# Mutational analysis of a minibinder against a bacterial RNA pseudouridylate synthase

Target sequence: MEKMRLIFENDTFVVAIKPEGVNFHSEGEAGFVVQVSEQLGCPLFPVHRLDKMTSGLVILAKNSETAARFGKMFENREIEKYYLAISMRKPKKKMGWIKGDMASARRGDYKLLVTMNNPAITRFISCALRTHERGFLIKPHTGKTHQIRVALKSLGSPIAGDERYAQADEARKEDRGYLHAYALRFRLGEEEFCFVSPPDEGERFMSVECKSQLETWNKPWELF

Starting 63-residue minibinder: LPPGMRLRYRVFIARRSGDIVSHASITTATRRLFERAAALARRLRRRAAPDEEVGIKLRPVPA

The predicted pose of the binder on its target:
Amino acid sequence: MEKMRLIFENDTFVVAIKPEGVNFHSEGEAGFVVQVSEQLGCPLFPVHRLDKMTSGLVILAKNSETAARFGKMFENREIEKYYLAISMRKPKKKMGWIKGDMASARRGDYKLLVTMNNPAITRFISCALRTHERGFLIKPHTGKTHQIRVALKSLGSPIAGDERYAQADEARKEDRGYLHAYALRFRLGEEEFCFVSPPDEGERFMSVECKSQLETWNKPWELF
Amino acid sequence: LPPGMRLRYRVFIARRSGDIVSHASITTATRRLFERAAALARRLRRRAAPDEEVGIKLRPVPA
Repeated sequence: MEKMRLIFENDTFVVAIKPEGVNFHSEGEAGFVVQVSEQLGCPLFPVHRLDKMTSGLVILAKNSETAARFGKMFENREIEKYYLAISMRKPKKKMGWIKGDMASARRGDYKLLVTMNNPAITRFISCALRTHERGFLIKPHTGKTHQIRVALKSLGSPIAGDERYAQADEARKEDRGYLHAYALRFRLGEEEFCFVSPPDEGERFMSVECKSQLETWNKPWELF
Repeated sequence: LPPGMRLRYRVFIARRSGDIVSHASITTATRRLFERAAALARRLRRRAAPDEEVGIKLRPVPA
């Protein structure tokens, strides 16, 4: 399936669903933004991004004025974002905050520091799913590169299928990386927008236990 | 509408593919949102994959 799924479209923006394993920007092959733009027959302006291994909701603006407006909203933390993740390791704590500056490390990695000059800020709750399987509902308050992946690694719960921050040989056995951009909530002018898109691929996301938990997490803004 | 009550108006658009349901909602203070709802649904149906169904619900909600 090469056609990208949309959850919303109006005259000024779209909300589309990025598959896991698709680059956000073109890298040799057409990236997600280009693919959606070609499908709609109009230029699209990115306002945020997802990692290659991250599936889920993406806002794309249809003009530069709307893109600038979303950019300011992201900068001012006016867009609520909610993610789902699965790890195969028990976390050091089951819920709470993860805060710290982030820095580049070798080979494209990022690391979490103890300093607080311009911190990445992540809040989460979690639950047991199957044996040795932990589900996470995550609200990042900032949008730093690899923020959630590094945050969960710091809990001792690296994301299942994350070849960079989990054990690479174990990660390669997974059918996908288990990070999904699940919900968005924001205001534009007088209108409040909410978007919720459950994951639709990955054996662990499609389990009865995970689907049952998502019934409890179907309005994530009410849980934080 | 009871005196002193303020309403908001919500358009709720659901897309179903098998047992997976995604949704979008727009909520505002004015009923004019309802005038655009059918056009929004038609646009999304035009973009939908063959295995997707698009439904729409309109409702007033408490402020």

The site on the synthase centres on an exposed strand, Glu191 to Ser197, which pairs with the binder's second strand. Beside it, the target segment from Arg5 to Asp11 meets the binder's helix and first strand. All structures are computed, and every verdict on binding is a prediction from the modelled interface, not a measurement. Each step mutates the best binder so far, called the reference.

## 1. Positions 23, 30 and 40

Here glutamate in place of His23, serine in place of Thr30 and aspartate in place of Leu40 raise predicted binding. Position 23 keeps its backbone hydrogen bond to target Val196, and the serine grazes target Glu190. The aspartate retains target Asn10 but loses Phe8 and sits near the like-charged Asp11. New packing of binder Ile20 on target Pro198 and binder Leu33 on target Glu191 may compensate. This variant becomes the reference.

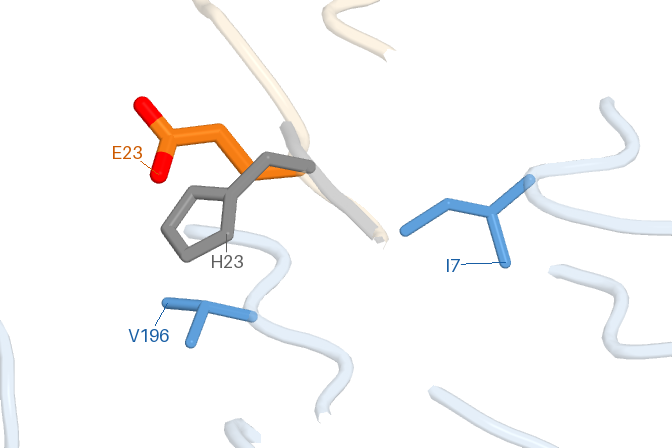
Glutamate (orange) in place of His23 (gray), with target Ile7 and Val196 (blue). Each close-up shows one of several predicted models, with close polar atoms joined by dashes; the text goes by what most predictions agree on, which may be fewer bonds.

## 2. Positions 37, 40 and 47

The variant with lysine in place of Ala37, asparagine in place of Asp40 and glutamine in place of Arg47 may well bind far less tightly than the reference, by prediction. The lysine finds no stable partner, while the asparagine reaches target Phe8 and the Glu9 backbone. Glutamine exchanges a salt bridge with target Glu9 for packing and hydrogen bonding at target Leu6, plausibly a poor trade.

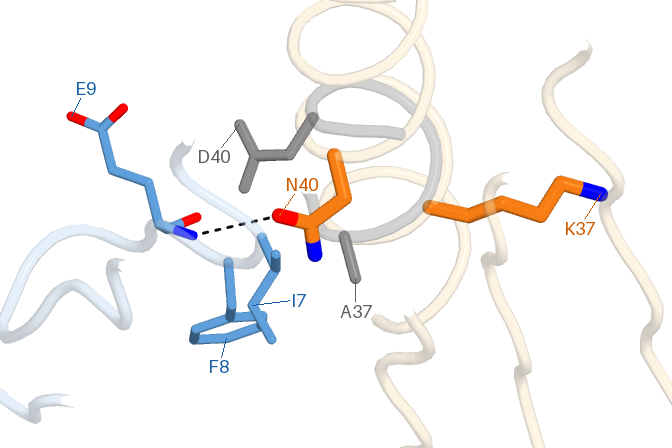
Asparagine in place of Asp40 and lysine in place of Ala37, with target Ile7, Phe8 and Glu9, the old binder overlaid on the new pose.

## 3. Positions 19, 24 and 30

In terms of predicted binding, histidine in place of Asp19, lysine in place of Ala24 and aspartate in place of Ser30 are a large setback. The binder docks differently: position 24 leaves target Phe195 for Phe193 and a salt bridge with Glu191, position 19 moves from target Lys211 to Glu215 and Asn218, and position 30 disengages. A long, charged side chain probably cannot occupy alanine's place against the aromatic ring.

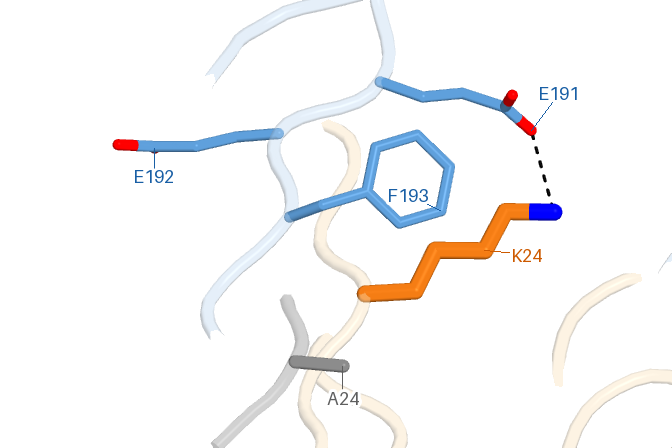
Lysine in place of Ala24, with target Glu191, Glu192 and Phe193, the old binder overlaid on the new pose.

## 4. Positions 21, 23 and 26

Here glutamate in place of Val21, arginine in place of Glu23 and methionine in place of Ile26 sharply lower predicted binding. No reliable complex emerges. All three lie in the pairing strand, where the isoleucine rests on target Phe8, Glu191 and Phe193 in the reference. Removing two beta-branched residues, which favor extended backbones, may weaken that strand.

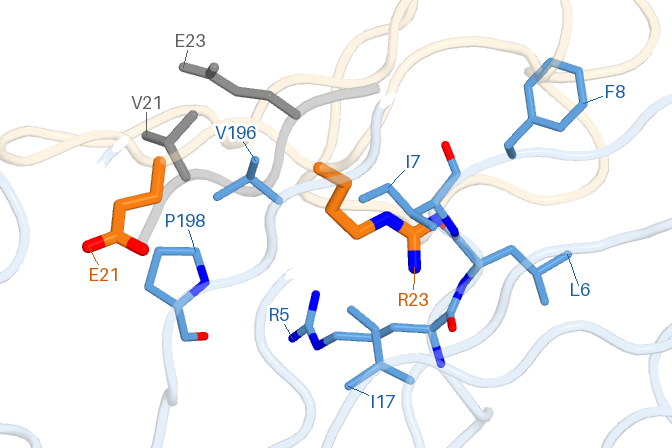
Arginine in place of Glu23 and glutamate in place of Val21, overlaid on the reference pose, with target Ile7, Val196 and Pro198.

## 5. Positions 24 and 47

The variant with isoleucine in place of both Ala24 and Arg47 is expected to bind much less tightly than the reference. Position 24 now touches target Phe8 as well as Phe195, while position 47 trades its salt bridge for packing on target Leu6 and Ile7. The pose shifts, separating binder Arg15 from target Leu6 and binder Ile20 from target Pro198. The new hydrophobic contacts apparently cannot repay these losses.

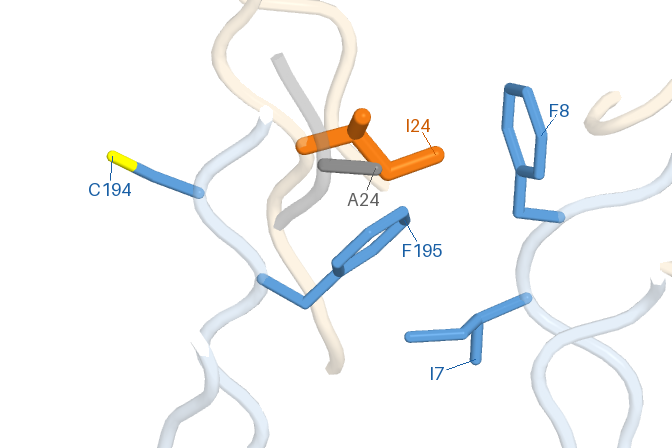
Isoleucine in place of Ala24, with target Phe8 and Phe195.

## 6. Positions 28, 33 and 47

For modelled binding, lysine in place of both Thr28 and Leu33, with threonine in place of Arg47, is a long step backward. The binder cannot be placed with confidence. In the reference, Thr28 hydrogen-bonds to the target Glu190 backbone and Leu33 packs against target Glu190 and Glu191. Lysines might seem suited to these acidic neighbours, but fit may matter more than charge, and threonine cannot form the salt bridge to target Glu9.

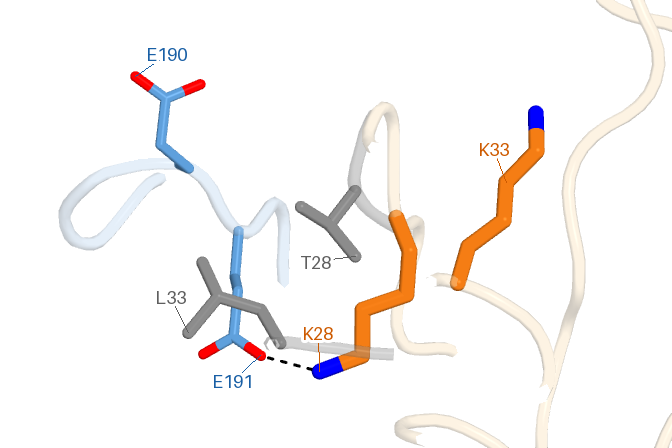
Lysine in place of Thr28 and Leu33, with target Glu190 and Glu191.

## 7. Positions 13, 22 and 28

Here valine in place of Ile13, methionine in place of Ser22 and valine in place of Thr28 greatly lower computed binding. The shortened residue 13 no longer reaches target Phe8. Methionine lies against target Arg5 and Ile7 but forfeits the hydrogen bond to Ser197, and residue 28 keeps target Glu191 while losing its bond to Glu190. The two missing hydroxyl groups are a plausible cause.

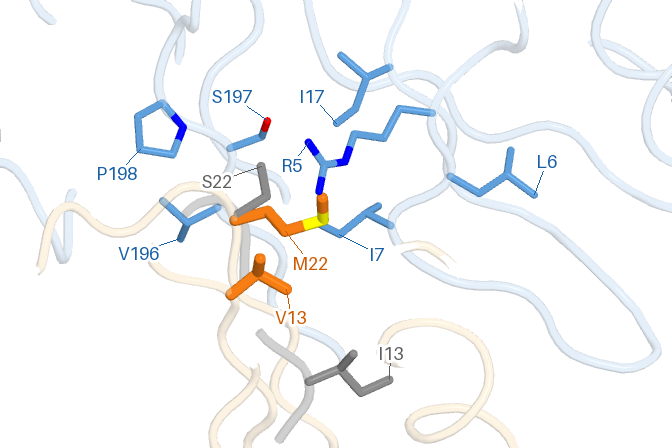
Methionine in place of Ser22 and valine in place of Ile13, with target Arg5, Ile7 and Ser197.

## 8. Positions 26 and 52

The variant with lysine in place of Ile26 and threonine in place of Glu52 is predicted to bind far less tightly than the reference. Its pose is unresolved. Lysine would put a charge beside target Phe8 and Phe193, where isoleucine offers a nonpolar surface, and threonine lacks the charge that pairs with target Arg5. Either change could contribute.

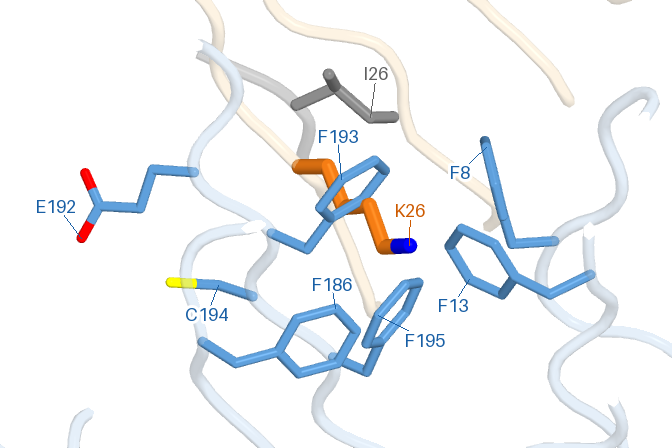
Lysine in place of Ile26, overlaid on the reference pose, with target Phe8, Phe193 and Phe195.

## 9. Positions 17, 20 and 25

In terms of predicted binding, valine in place of Ser17 and Ser25, with threonine in place of Ile20, is a large loss. No dependable pose is available to explain it. In the reference, position 17 brushes target Arg5, position 25 pairs with the target Cys194 backbone, and position 20 covers target Pro198, Asp200 and Met206, a patch that the smaller threonine may fill less well.

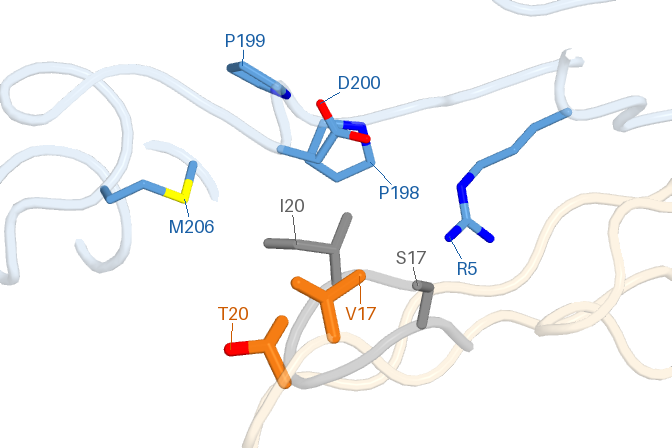
Threonine in place of Ile20 and valine in place of Ser17, overlaid on the reference pose, with target Arg5, Pro198, Asp200 and Met206.

## 10. Positions 15 and 47

Here glutamine in place of Arg15 and lysine in place of Arg47 raise predicted binding. Lysine preserves the salt bridge to target Glu9. Glutamine gives up packing on target Leu6 and Ile7, but keeps the hydrogen bond to the Leu6 backbone and adds one to target Arg5. Removing a positive charge near that arginine may also help. Both mutations enter the reference.

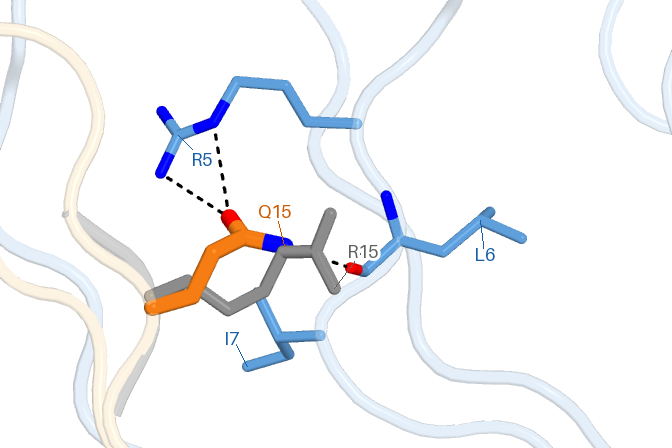
Glutamine in place of Arg15, with target Arg5, Leu6 and Ile7.

## 11. Positions 20 and 22

The variant with threonine in place of Ile20 and asparagine in place of Ser22 may well bind about as tightly as the reference, as modelled. Threonine retains target Asp200 but loses Pro198 and Met206, while asparagine maintains the hydrogen bond to target Ser197 and touches Ile7. Threonine is thus tolerated here, so it may not explain step 9 by itself. The reference stands.

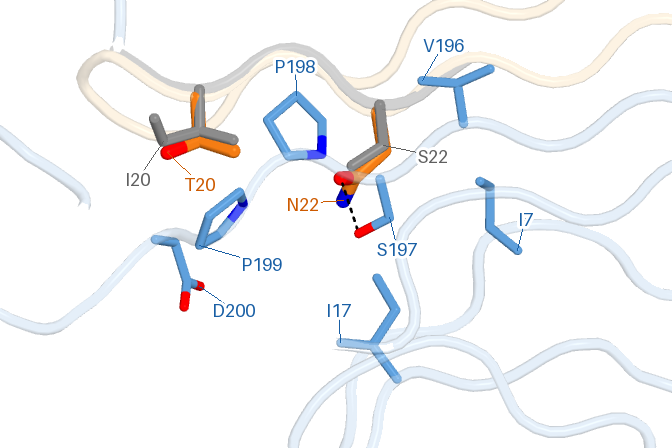
Asparagine in place of Ser22 and threonine in place of Ile20, with target Ile7, Ser197 and Asp200.

## 12. Positions 24, 33 and 40

For computed binding, phenylalanine in place of Ala24, arginine in place of Leu33 and serine in place of Asp40 are a major step backward. No convincing docking results. The ring may be too bulky for alanine's space against target Phe195, although disturbed packing of position 33 on target Glu191, or position 40 on target Asn10, could also matter.

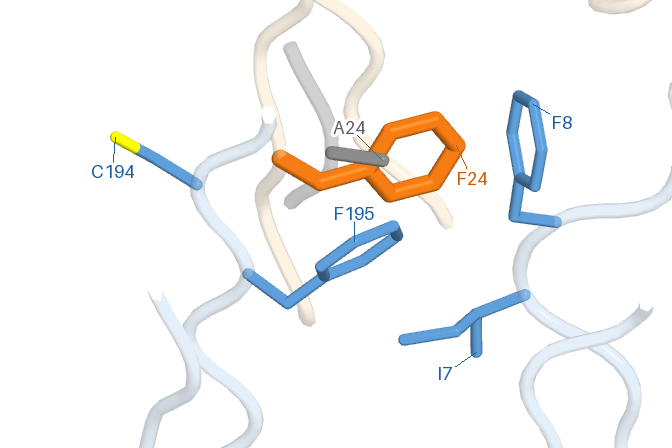
Phenylalanine in place of Ala24, with target Phe8 and Phe195.

## 13. Positions 21, 23 and 28

Here phenylalanine in place of Val21, aspartate in place of Glu23 and isoleucine in place of Thr28 steeply lower predicted binding. The pose is again uncertain. Isoleucine has no hydroxyl for target Glu190, aspartate is a poor strand former opposite target Val196, and phenylalanine adds bulk near target Pro198. These possible costs cannot be separated.

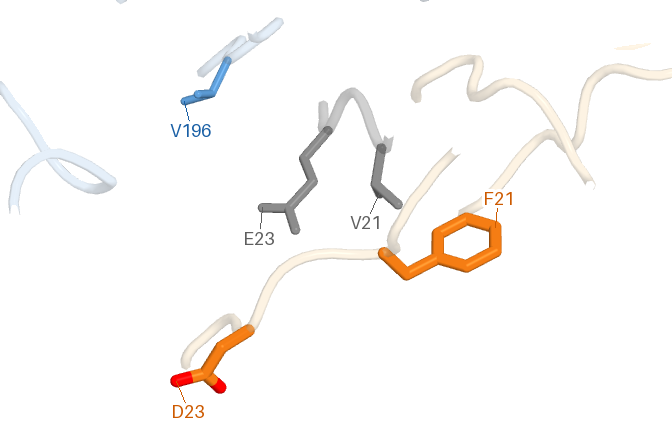
Aspartate in place of Glu23 and phenylalanine in place of Val21, overlaid on the reference pose, with target Val196.

## 14. Positions 15, 17 and 25

The variant with isoleucine in place of Gln15 and valine in place of Ser17 and Ser25 is expected to bind more tightly than the reference. Isoleucine exchanges glutamine's hydrogen bonds for packing on target Ile7. Binder Val17 settles against target Arg5, which gains salt bridges to binder Asp51 and Glu52. Binder Val25 keeps the backbone bond to target Cys194 and may stabilize the strand. Both valines also appear in step 9, so their effect seems to depend on context. All three mutations are carried forward.

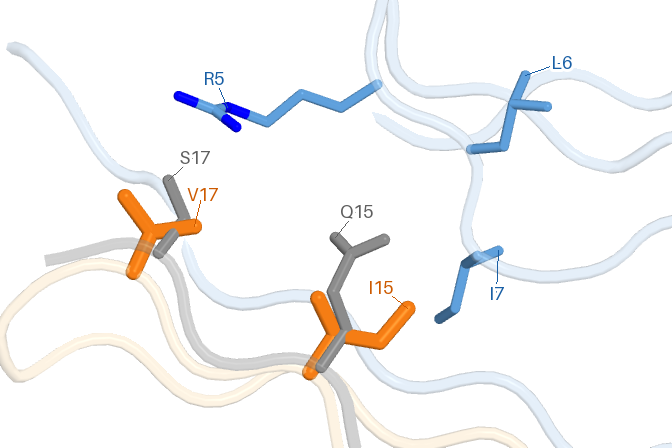
Isoleucine in place of Gln15 and valine in place of Ser17, with target Arg5, Leu6 and Ile7.

## 15. Positions 30, 40 and 44

In terms of predicted binding, asparagine in place of Ser30, alanine in place of Asp40 and methionine in place of Leu44 are neither a gain nor a loss. Asparagine hydrogen-bonds to target Glu190, alanine still meets target Asn10, and methionine extends from target Leu6 to Ile7 and Phe8. The added contacts bring no evident benefit, and the charge at position 40 appears dispensable. The reference is unchanged.

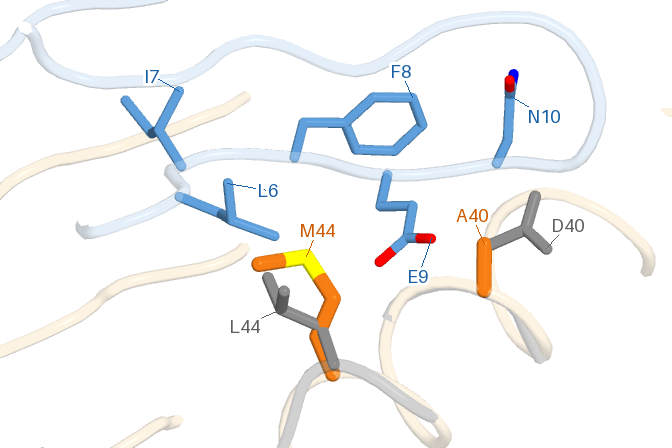
Methionine in place of Leu44 and alanine in place of Asp40, with target Leu6 through Asn10.

## 16. Positions 17, 33 and 44

Here isoleucine in place of Val17, valine in place of Leu33 and methionine in place of Leu44 keep predicted binding about steady. Position 17 stays on target Arg5 and position 33 on target Glu190 and Glu191, while position 44 moves from target Leu6 to Ile7, Phe8 and Glu9. These sites seem to accept nonpolar exchanges, but none is adopted.

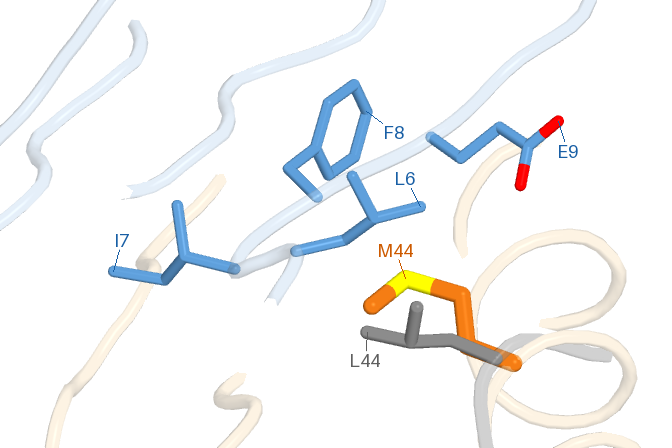
Methionine in place of Leu44, with target Leu6 through Glu9.

## The resulting design and the target's preferences

The best design, from step 14, is predicted to bind far better than the start. It carries Ile15, Val17, Glu23, Val25, Ser30, Asp40 and Lys47.

Final sequence: LPPGMRLRYRVFIAIRVGDIVSEAVITTASRRLFERAAADARRLRRKAAPDEEVGIKLRPVPA

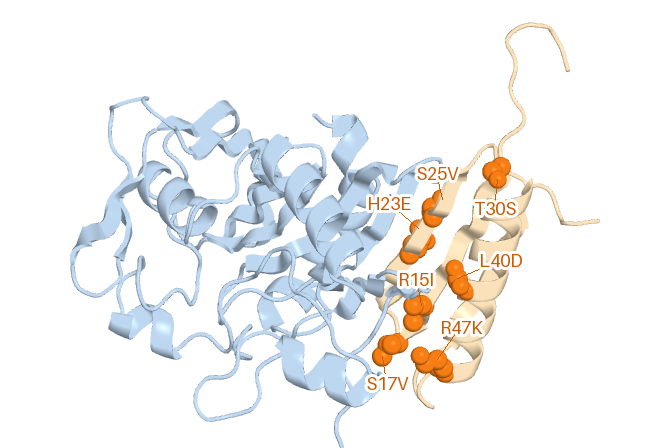
The final complex, with the target pale blue, the binder pale orange and side chains that differ from the start as orange spheres.

Because every step combines mutations, preferences at single positions remain inferences. The predictions favor a binder strand whose positions 23, 25 and 27 pair with the backbone of target Val196, Cys194 and Glu192. Along it, they favor a small alanine at 24 against target Phe195, isoleucine at 26 against target Phe8 and Phe193, threonine at 28 to bond with target Glu190, and a small polar residue at 22 for target Ser197. Around the strand, they favor a positive charge at 47 for target Glu9, nonpolar side chains at 15, 17, 33 and 44, and acidic loop residues near target Arg5.

The changes to avoid are those seen only in large predicted losses: enlarging binder Ala24, replacing Val21, Ile26 or Thr28, putting arginine or aspartate at 23, introducing a positive charge at 33, and removing the one at 47.